The target was the CheB-type methylesterase domain of the protein-glutamate methylesterase FrzG from Myxococcus xanthus.

Target sequence: PYPLVAIAASLGGPKAVAQVLRMIPRAFPAPIAYCQHISDGFTEGLAHWLSNETALRVLEAEHDVLMAPGTVYIAPSGSHLLVRPEGRLELDAGPALRGFRPSCDMLLTSAGESFGPRCIGVILTGMGRDGARGLKEIRERGGRTIAQDEASSVVWGMPREAVLMGAAHEVLPLSRIGAALMQWVDVC

Starting binder sequence: MSLDEIIEKKVKELDEKYKKEGYDMVSEVEIMPVKKDGKDYYLVNINLILLDKDGNIKDYENYWMRID

Computed backbone of the complex, before any changes:
Amino acid sequence: PYPLVAIAASLGGPKAVAQVLRMIPRAFPAPIAYCQHISDGFTEGLAHWLSNETALRVLEAEHDVLMAPGTVYIAPSGSHLLVRPEGRLELDAGPALRGFRPSCDMLLTSAGESFGPRCIGVILTGMGRDGARGLKEIRERGGRTIAQDEASSVVWGMPREAVLMGAAHEVLPLSRIGAALMQWVDVC
Amino acid sequence: MSLDEIIEKKVKELDEKYKKEGYDMVSEVEIMPVKKDGKDYYLVNINLILLDKDGNIKDYENYWMRID
Repeated sequence: PYPLVAIAASLGGPKAVAQVLRMIPRAFPAPIAYCQHISDGFTEGLAHWLSNETALRVLEAEHDVLMAPGTVYIAPSGSHLLVRPEGRLELDAGPALRGFRPSCDMLLTSAGESFGPRCIGVILTGMGRDGARGLKEIRERGGRTIAQDEASSVVWGMPREAVLMGAAHEVLPLSRIGAALMQWVDVC
Repeated sequence: MSLDEIIEKKVKELDEKYKKEGYDMVSEVEIMPVKKDGKDYYLVNINLILLDKDGNIKDYENYWMRID
């Protein structure tokens, strides 16, 4: 089975994610699951925009779909995106977690649970702490983890919370995260 | 109205809203042109940093909009 990259972002996230993905070729040997804190109704537009910024396919995630390498799956409005064993995606219309649906913590935690050492977690610019616990879960299950550094973050919140709880293997400037993903996916 | 005028109007509205709540506001606008099968539009995110009277950051907000 392929490794998995799971990305969490909030305020400042769309442009940050685009910069990371710009370095990643279409033949990338892993799927990418991506949760962006975003107002209801805007995830389709985000997916379309991001499709023009990267060589990867970018789709809104659908329930009960098996992920494929070289494709980015964005958590849709109104549901939590969960990664299940064998790379099956699940949409959960349950309640918001601490005000967030989709929740970055739910994506990252489920990714770590399902992929363990094959999971690479990334937490990027954003306010609050959603995603920090999930990133730690990835690390605790043997996955590798990256937090965006302060200098390159629009908001040094979510990545700071991850750093403070010991969730991040690496703290990197945004410009280096794509290269790190390329290196790590080869050794998972 | 032009894209810039629409965005400027919304920023002013948000600035007035938060000023009534006791905040000064600093904004950064992300404009994301979307091209889909001849249906071009703009996805816009207005990132807001809310400051108290002393200039300390008290909160962050954002506002998403679509402009056809």

Every structure and every effect on binding described here came from computation, and none was measured.

## Design 1: K36M

K36M in the binder left predicted affinity essentially unchanged. Lysine lay against target H48, and methionine did the same, suggesting that the contact needed the length of the side chain more than its charge. The starting design remained the incumbent.

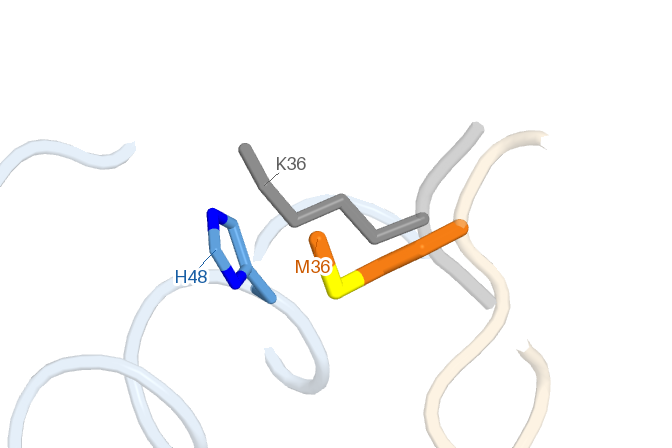
K36M beside target H48, with the old side chain gray, the new one orange and target residues blue. Only one of the repeated predictions is pictured each time, with dashes for its possible hydrogen bonds; the description keeps to bonds found in a majority of the models.

## Design 2: K35Y + M65L

K35Y + M65L was level with the incumbent by the score. Tyrosine gave up lysine's faint contact with target N52, while leucine, like methionine, only grazed target F42. Binder K36 gained a salt bridge to target E44, without evident benefit, and neither substitution was kept.

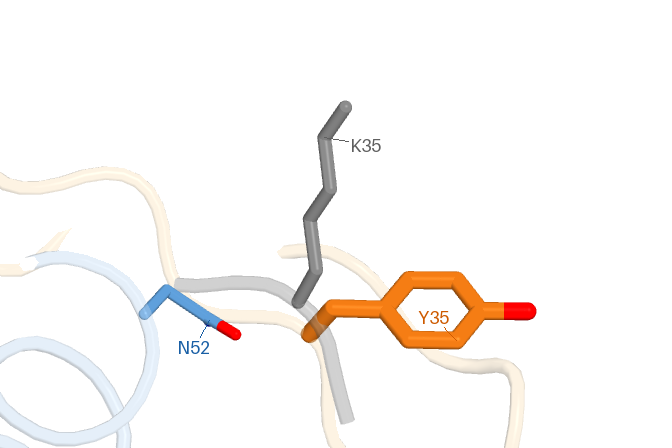
K35Y near target N52.

## Design 3: L43F

L43F was predicted to destabilize the complex severely. Leucine, on the binder's second strand, had nestled against F42, G45 and L46 of a target helix; with phenylalanine, no reliable binding mode emerged. The rigid, bulkier ring probably could not fit where the binder approached the helix so closely.

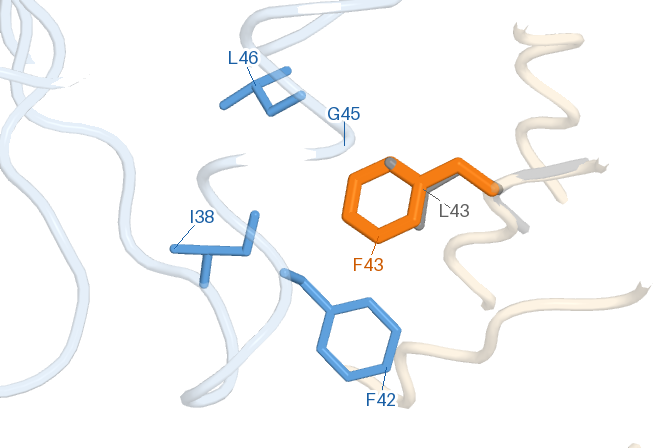
L43F among target I38, F42, G45 and L46.

## Design 4: P33E + N47P

With P33E + N47P, predicted affinity decreased. Position 33 still brushed target W49 and position 47 still met target L11, but binder L43 lost its contact with target L46. Proline lacks the amide hydrogen used in strand pairing and may have distorted the second strand, although P33E could also have contributed.

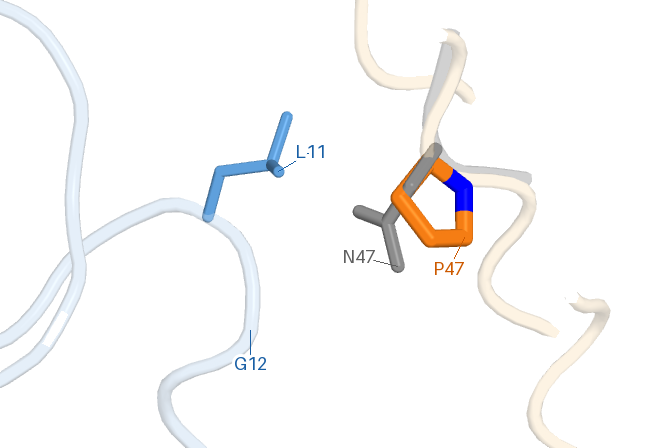
N47P beside target L11 and G12.

## Design 5: E28F + W64T

E28F + W64T was far inferior by the score, and the binder could no longer be placed with confidence. E28 had only skimmed target V154, whereas W64, on the third strand, had covered target P14, I38, S39 and F42. Threonine could hardly span that largely nonpolar patch, making it the likelier cause, though it was not tested alone.

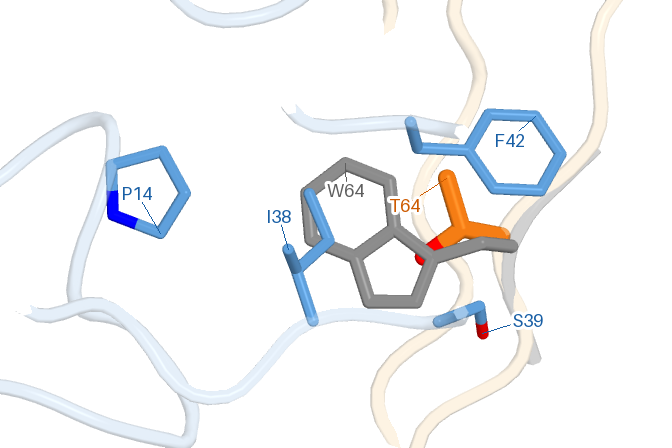
W64T with target P14, I38, S39 and F42.

## Design 6: V34D + K36T

V34D + K36T was expected to hurt binding. Valine had rested on target H48 and W49; aspartate kept the W49 contact and hydrogen-bonded to target H48 and N52. Threonine, however, no longer reached H48, and binder L43 lost target L46. The new hydrogen bonds may not have repaid the lost packing and the cost of stripping water from a carboxylate.

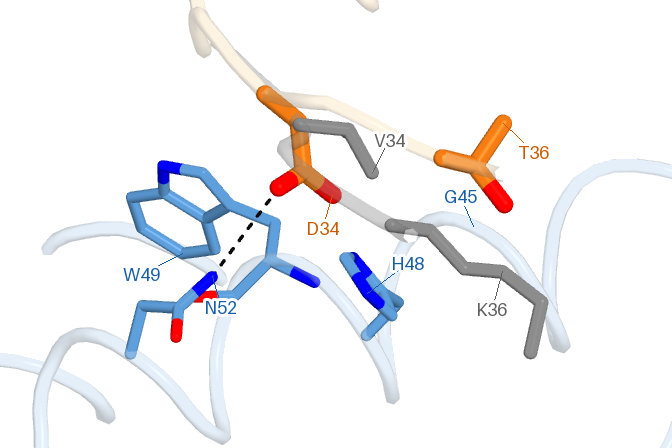
V34D + K36T near target G45, H48, W49 and N52.

## Design 7: R66Y

R66Y made no appreciable difference to predicted affinity. Arginine had scarcely met target F42, while tyrosine lay against target F42 and G45 and hydrogen-bonded to the G45 backbone. Binder V34 also reached G45, and binder K35 took over target H48 from K36, adding a backbone hydrogen bond. The extra contacts did not explain the flat result, and the incumbent stood.

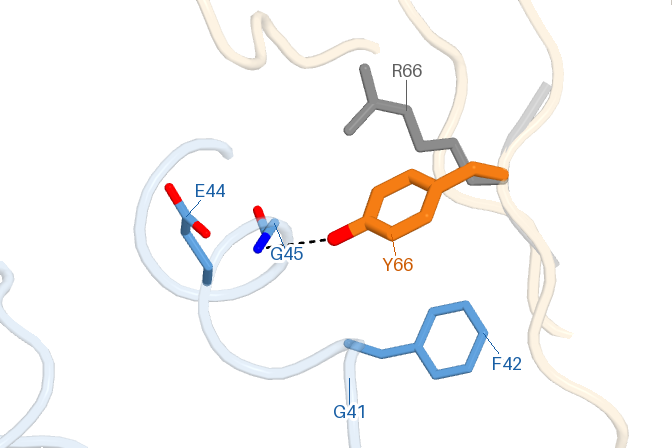
R66Y beside target G41, F42, E44 and G45.

## Design 8: R66N

R66N was likewise neutral by the score and was not kept. Asparagine made firmer contact with target F42 than arginine had, and binder K36 formed a salt bridge with target E44. With three such different side chains faring alike, position 66 seemed to contribute little.

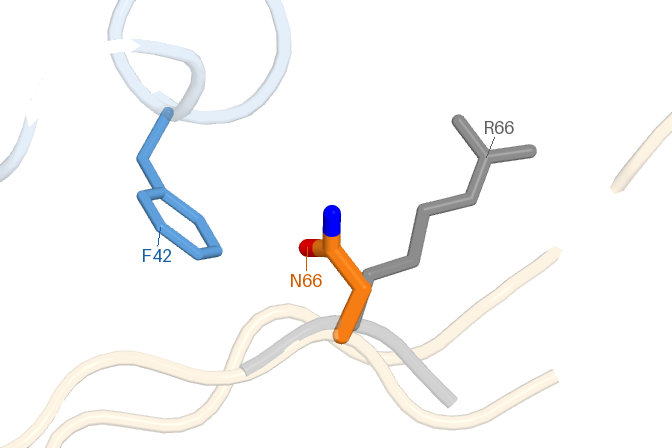
R66N next to target F42.

## Design 9: N47D

N47D was expected neither to help nor to hurt. Aspartate, nearly the same shape as asparagine, sat against target L11 in the same way, and its charge found no new partner. The starting design was still the incumbent.

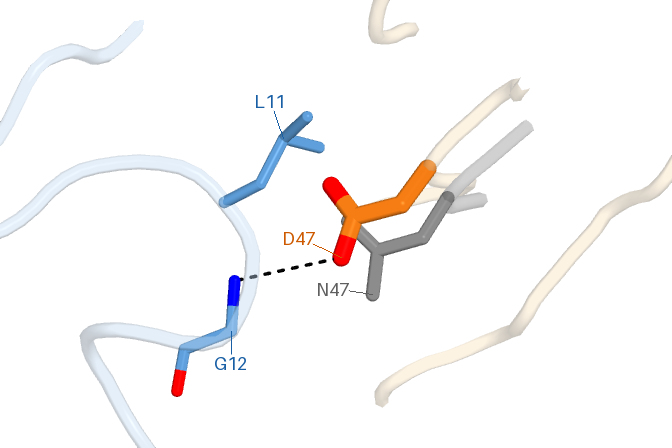
N47D beside target L11 and G12.

## Design 10: M32L + W64M

M32L + W64M was predicted to destabilize the complex, and its binding mode was uncertain. M32 had leaned on target W49, and W64 on target P14, I38, S39 and F42. Both replacements were hydrophobic, so shape probably mattered here. As in design 5, losing the broad tryptophan ring was a plausible cause, but the paired substitution could not be excluded.

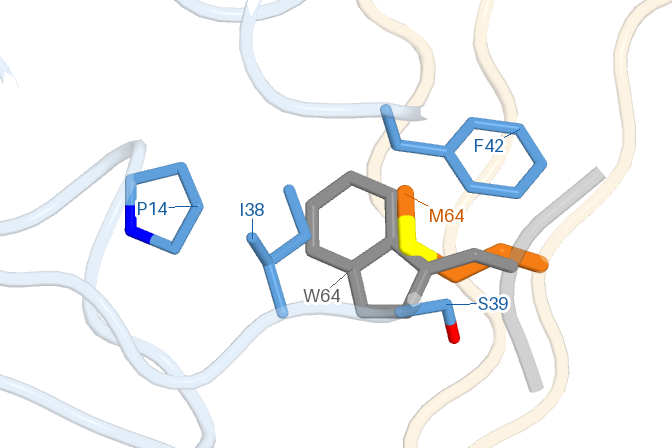
W64M with target P14, I38, S39 and F42.

## Design 11: I31L + Y60R

Predicted affinity decreased with I31L + Y60R. Position 31 stayed in marginal contact with target K15. Tyrosine had bridged target L11, M127 and V155, while arginine kept only the last two. These nonpolar loop residues presumably suited an aromatic ring better than a flexible, charged chain, although I31L may have shared in the loss.

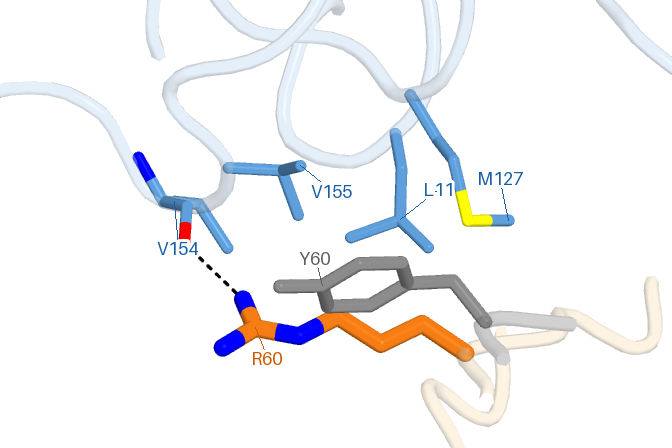
Y60R among target L11, M127, V154 and V155.

## Design 12: N62F

N62F was predicted to stabilize the complex and became the incumbent. Asparagine had made no lasting contact with the target, but phenylalanine reached target H37 and I38, and binder I31 gained a backbone hydrogen bond to target K15. Lying between Y60 and W64 on the third strand, the new ring probably buried loop surface that had gone unused.

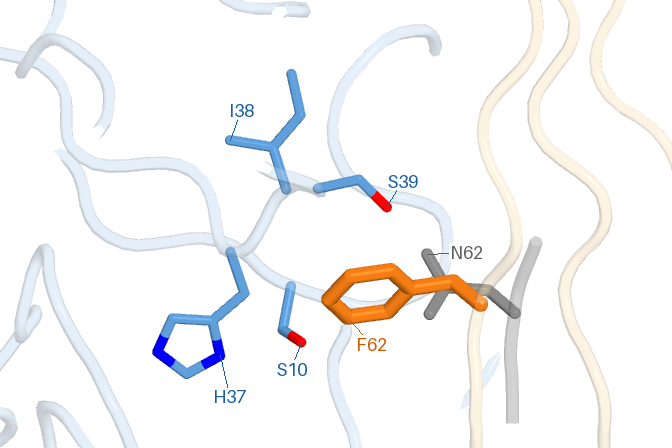
N62F with target S10, H37, I38 and S39.

## Design 13: N47D + Y60W

N47D + Y60W, added to N62F, was superior by the score, and both substitutions were carried forward. Aspartate kept target L11 and now hydrogen-bonded to the backbone of target G12. Tryptophan retained tyrosine's contacts with target L11 and M127 and extended to F100, while binder I49 also met M127. The earlier neutrality of N47D pointed to the larger ring as the source of the gain, but that test had lacked F62, and the new hydrogen bond may have counted too.

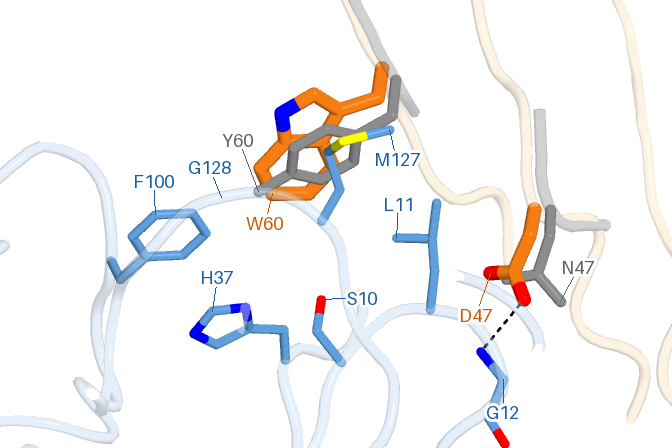
N47D + Y60W with target S10, L11, G12, H37, F100, M127 and G128.

## Design 14: E28N

E28N left predicted affinity about where it was. The shorter, neutral asparagine settled against target V154, which glutamate had only grazed, but that was not enough to displace the incumbent.

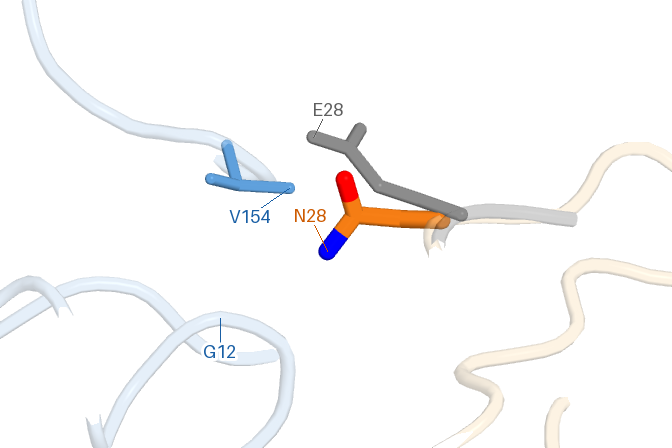
E28N near target G12 and V154.

## Design 15: E28N + E61S

E28N + E61S was expected to help binding, and this design became the incumbent. N28 again lay against target V154, while serine, like the glutamate before it, made only glancing contact with target L11. Since E28N alone had been neutral, E61S made the difference, either by itself or together with N28. The contacts did not show why.

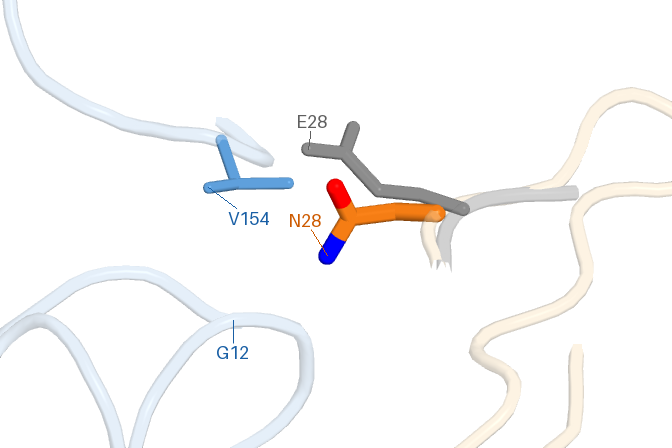
E28N with target G12 and V154.

## Design 16: K36M + D37H

K36M + D37H matched the incumbent by the score and was not kept. Methionine again stood in for lysine against target H48, and position 37, in a binder loop, stayed clear of the target with either side chain. Binder E30 lost its contact with target P14 at no apparent cost.

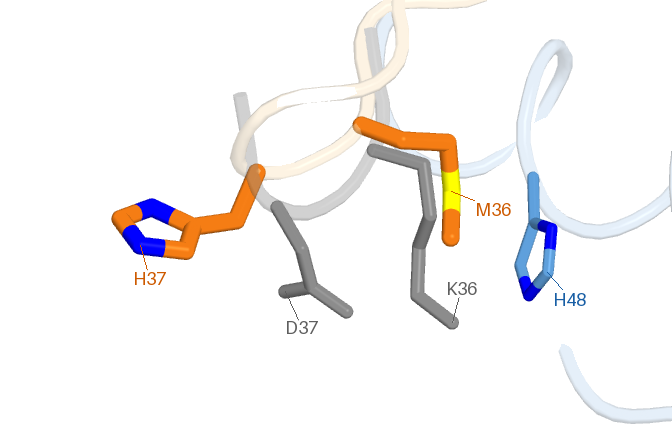
K36M + D37H, with target H48.

## Design 17: M65P

M65P caused a large decrease in predicted affinity and left no dependable model of the complex. Methionine had hardly engaged target F42, so the damage probably came through the backbone. A proline in the third strand could disrupt the sheet and displace the neighboring W64.

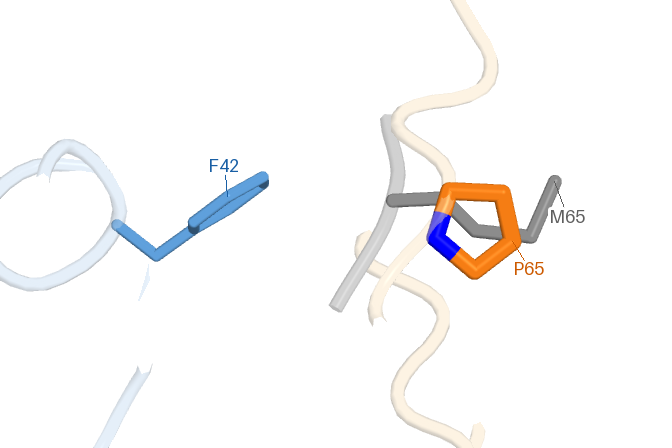
M65P near target F42, with the variant laid onto the earlier design's pose.

## Design 18: N28Q + M32L

N28Q + M32L was inferior to the incumbent by the score. Glutamine kept the contact with target V154, and leucine kept methionine's contacts with target P14 and W49 while adding K15. However, binder E30 lost its packing against K15, and binder I31 lost its backbone hydrogen bond to it. The branched leucine may have pushed the first strand out of position, though neither design containing M32L tested it alone.

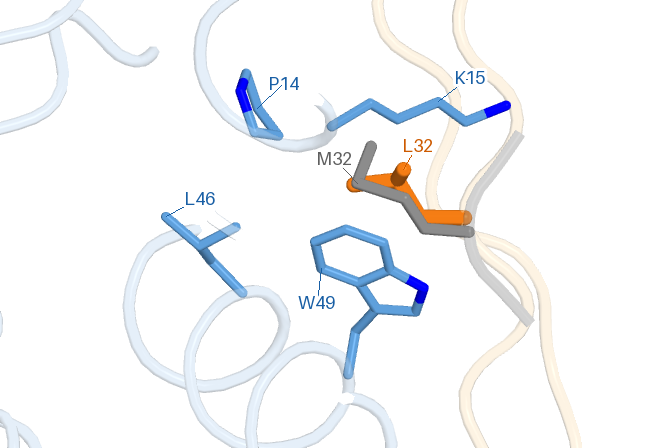
M32L among target P14, K15, L46 and W49.

## What the target wants from a binder

Design 15 was the best overall, far superior to the start by the score and with a confidently modelled interface. It carried E28N + N47D + Y60W + E61S + N62F.

Final binder sequence: MSLDEIIEKKVKELDEKYKKEGYDMVSNVEIMPVKKDGKDYYLVNIDLILLDKDGNIKDWSFYWMRID

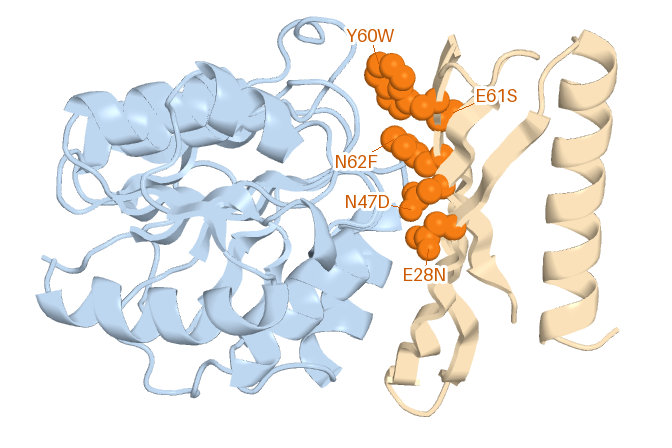
The whole final complex, with the target pale blue, the binder pale orange and the side chains that differ from the start as orange spheres.

The predictions favored a row of aromatic side chains on the binder's third strand: W60 against target L11, M127 and G128, F62 against H37 and I38, and W64 over P14, I38, S39 and F42. On the second strand, they favored leucine at 43 against target F42, G45 and L46, and accommodated aspartate at 47 beside L11 and G12. Binder I49 and I57 added nonpolar cover for target M127.

On the first strand, the favored design kept M32 and V34 against target W49, with E30 and the I31 backbone hydrogen-bonded to target K15. It also had small polar residues at 28 and 61, which were predicted to help as a pair. Binder positions 35, 36, 37 and 66 tolerated the replacements tried, except when threonine at 36 accompanied aspartate at 34.

The predictions argued most clearly against phenylalanine at binder position 43 and proline at 65. On the evidence of paired substitutions, they also disfavored smaller side chains at 64, proline at 47, leucine at 32, and charge at 34 or 60. Added contacts alone did not ensure higher predicted affinity; the clearest single gain came from placing an aromatic ring on target surface next to the patch the binder already covered.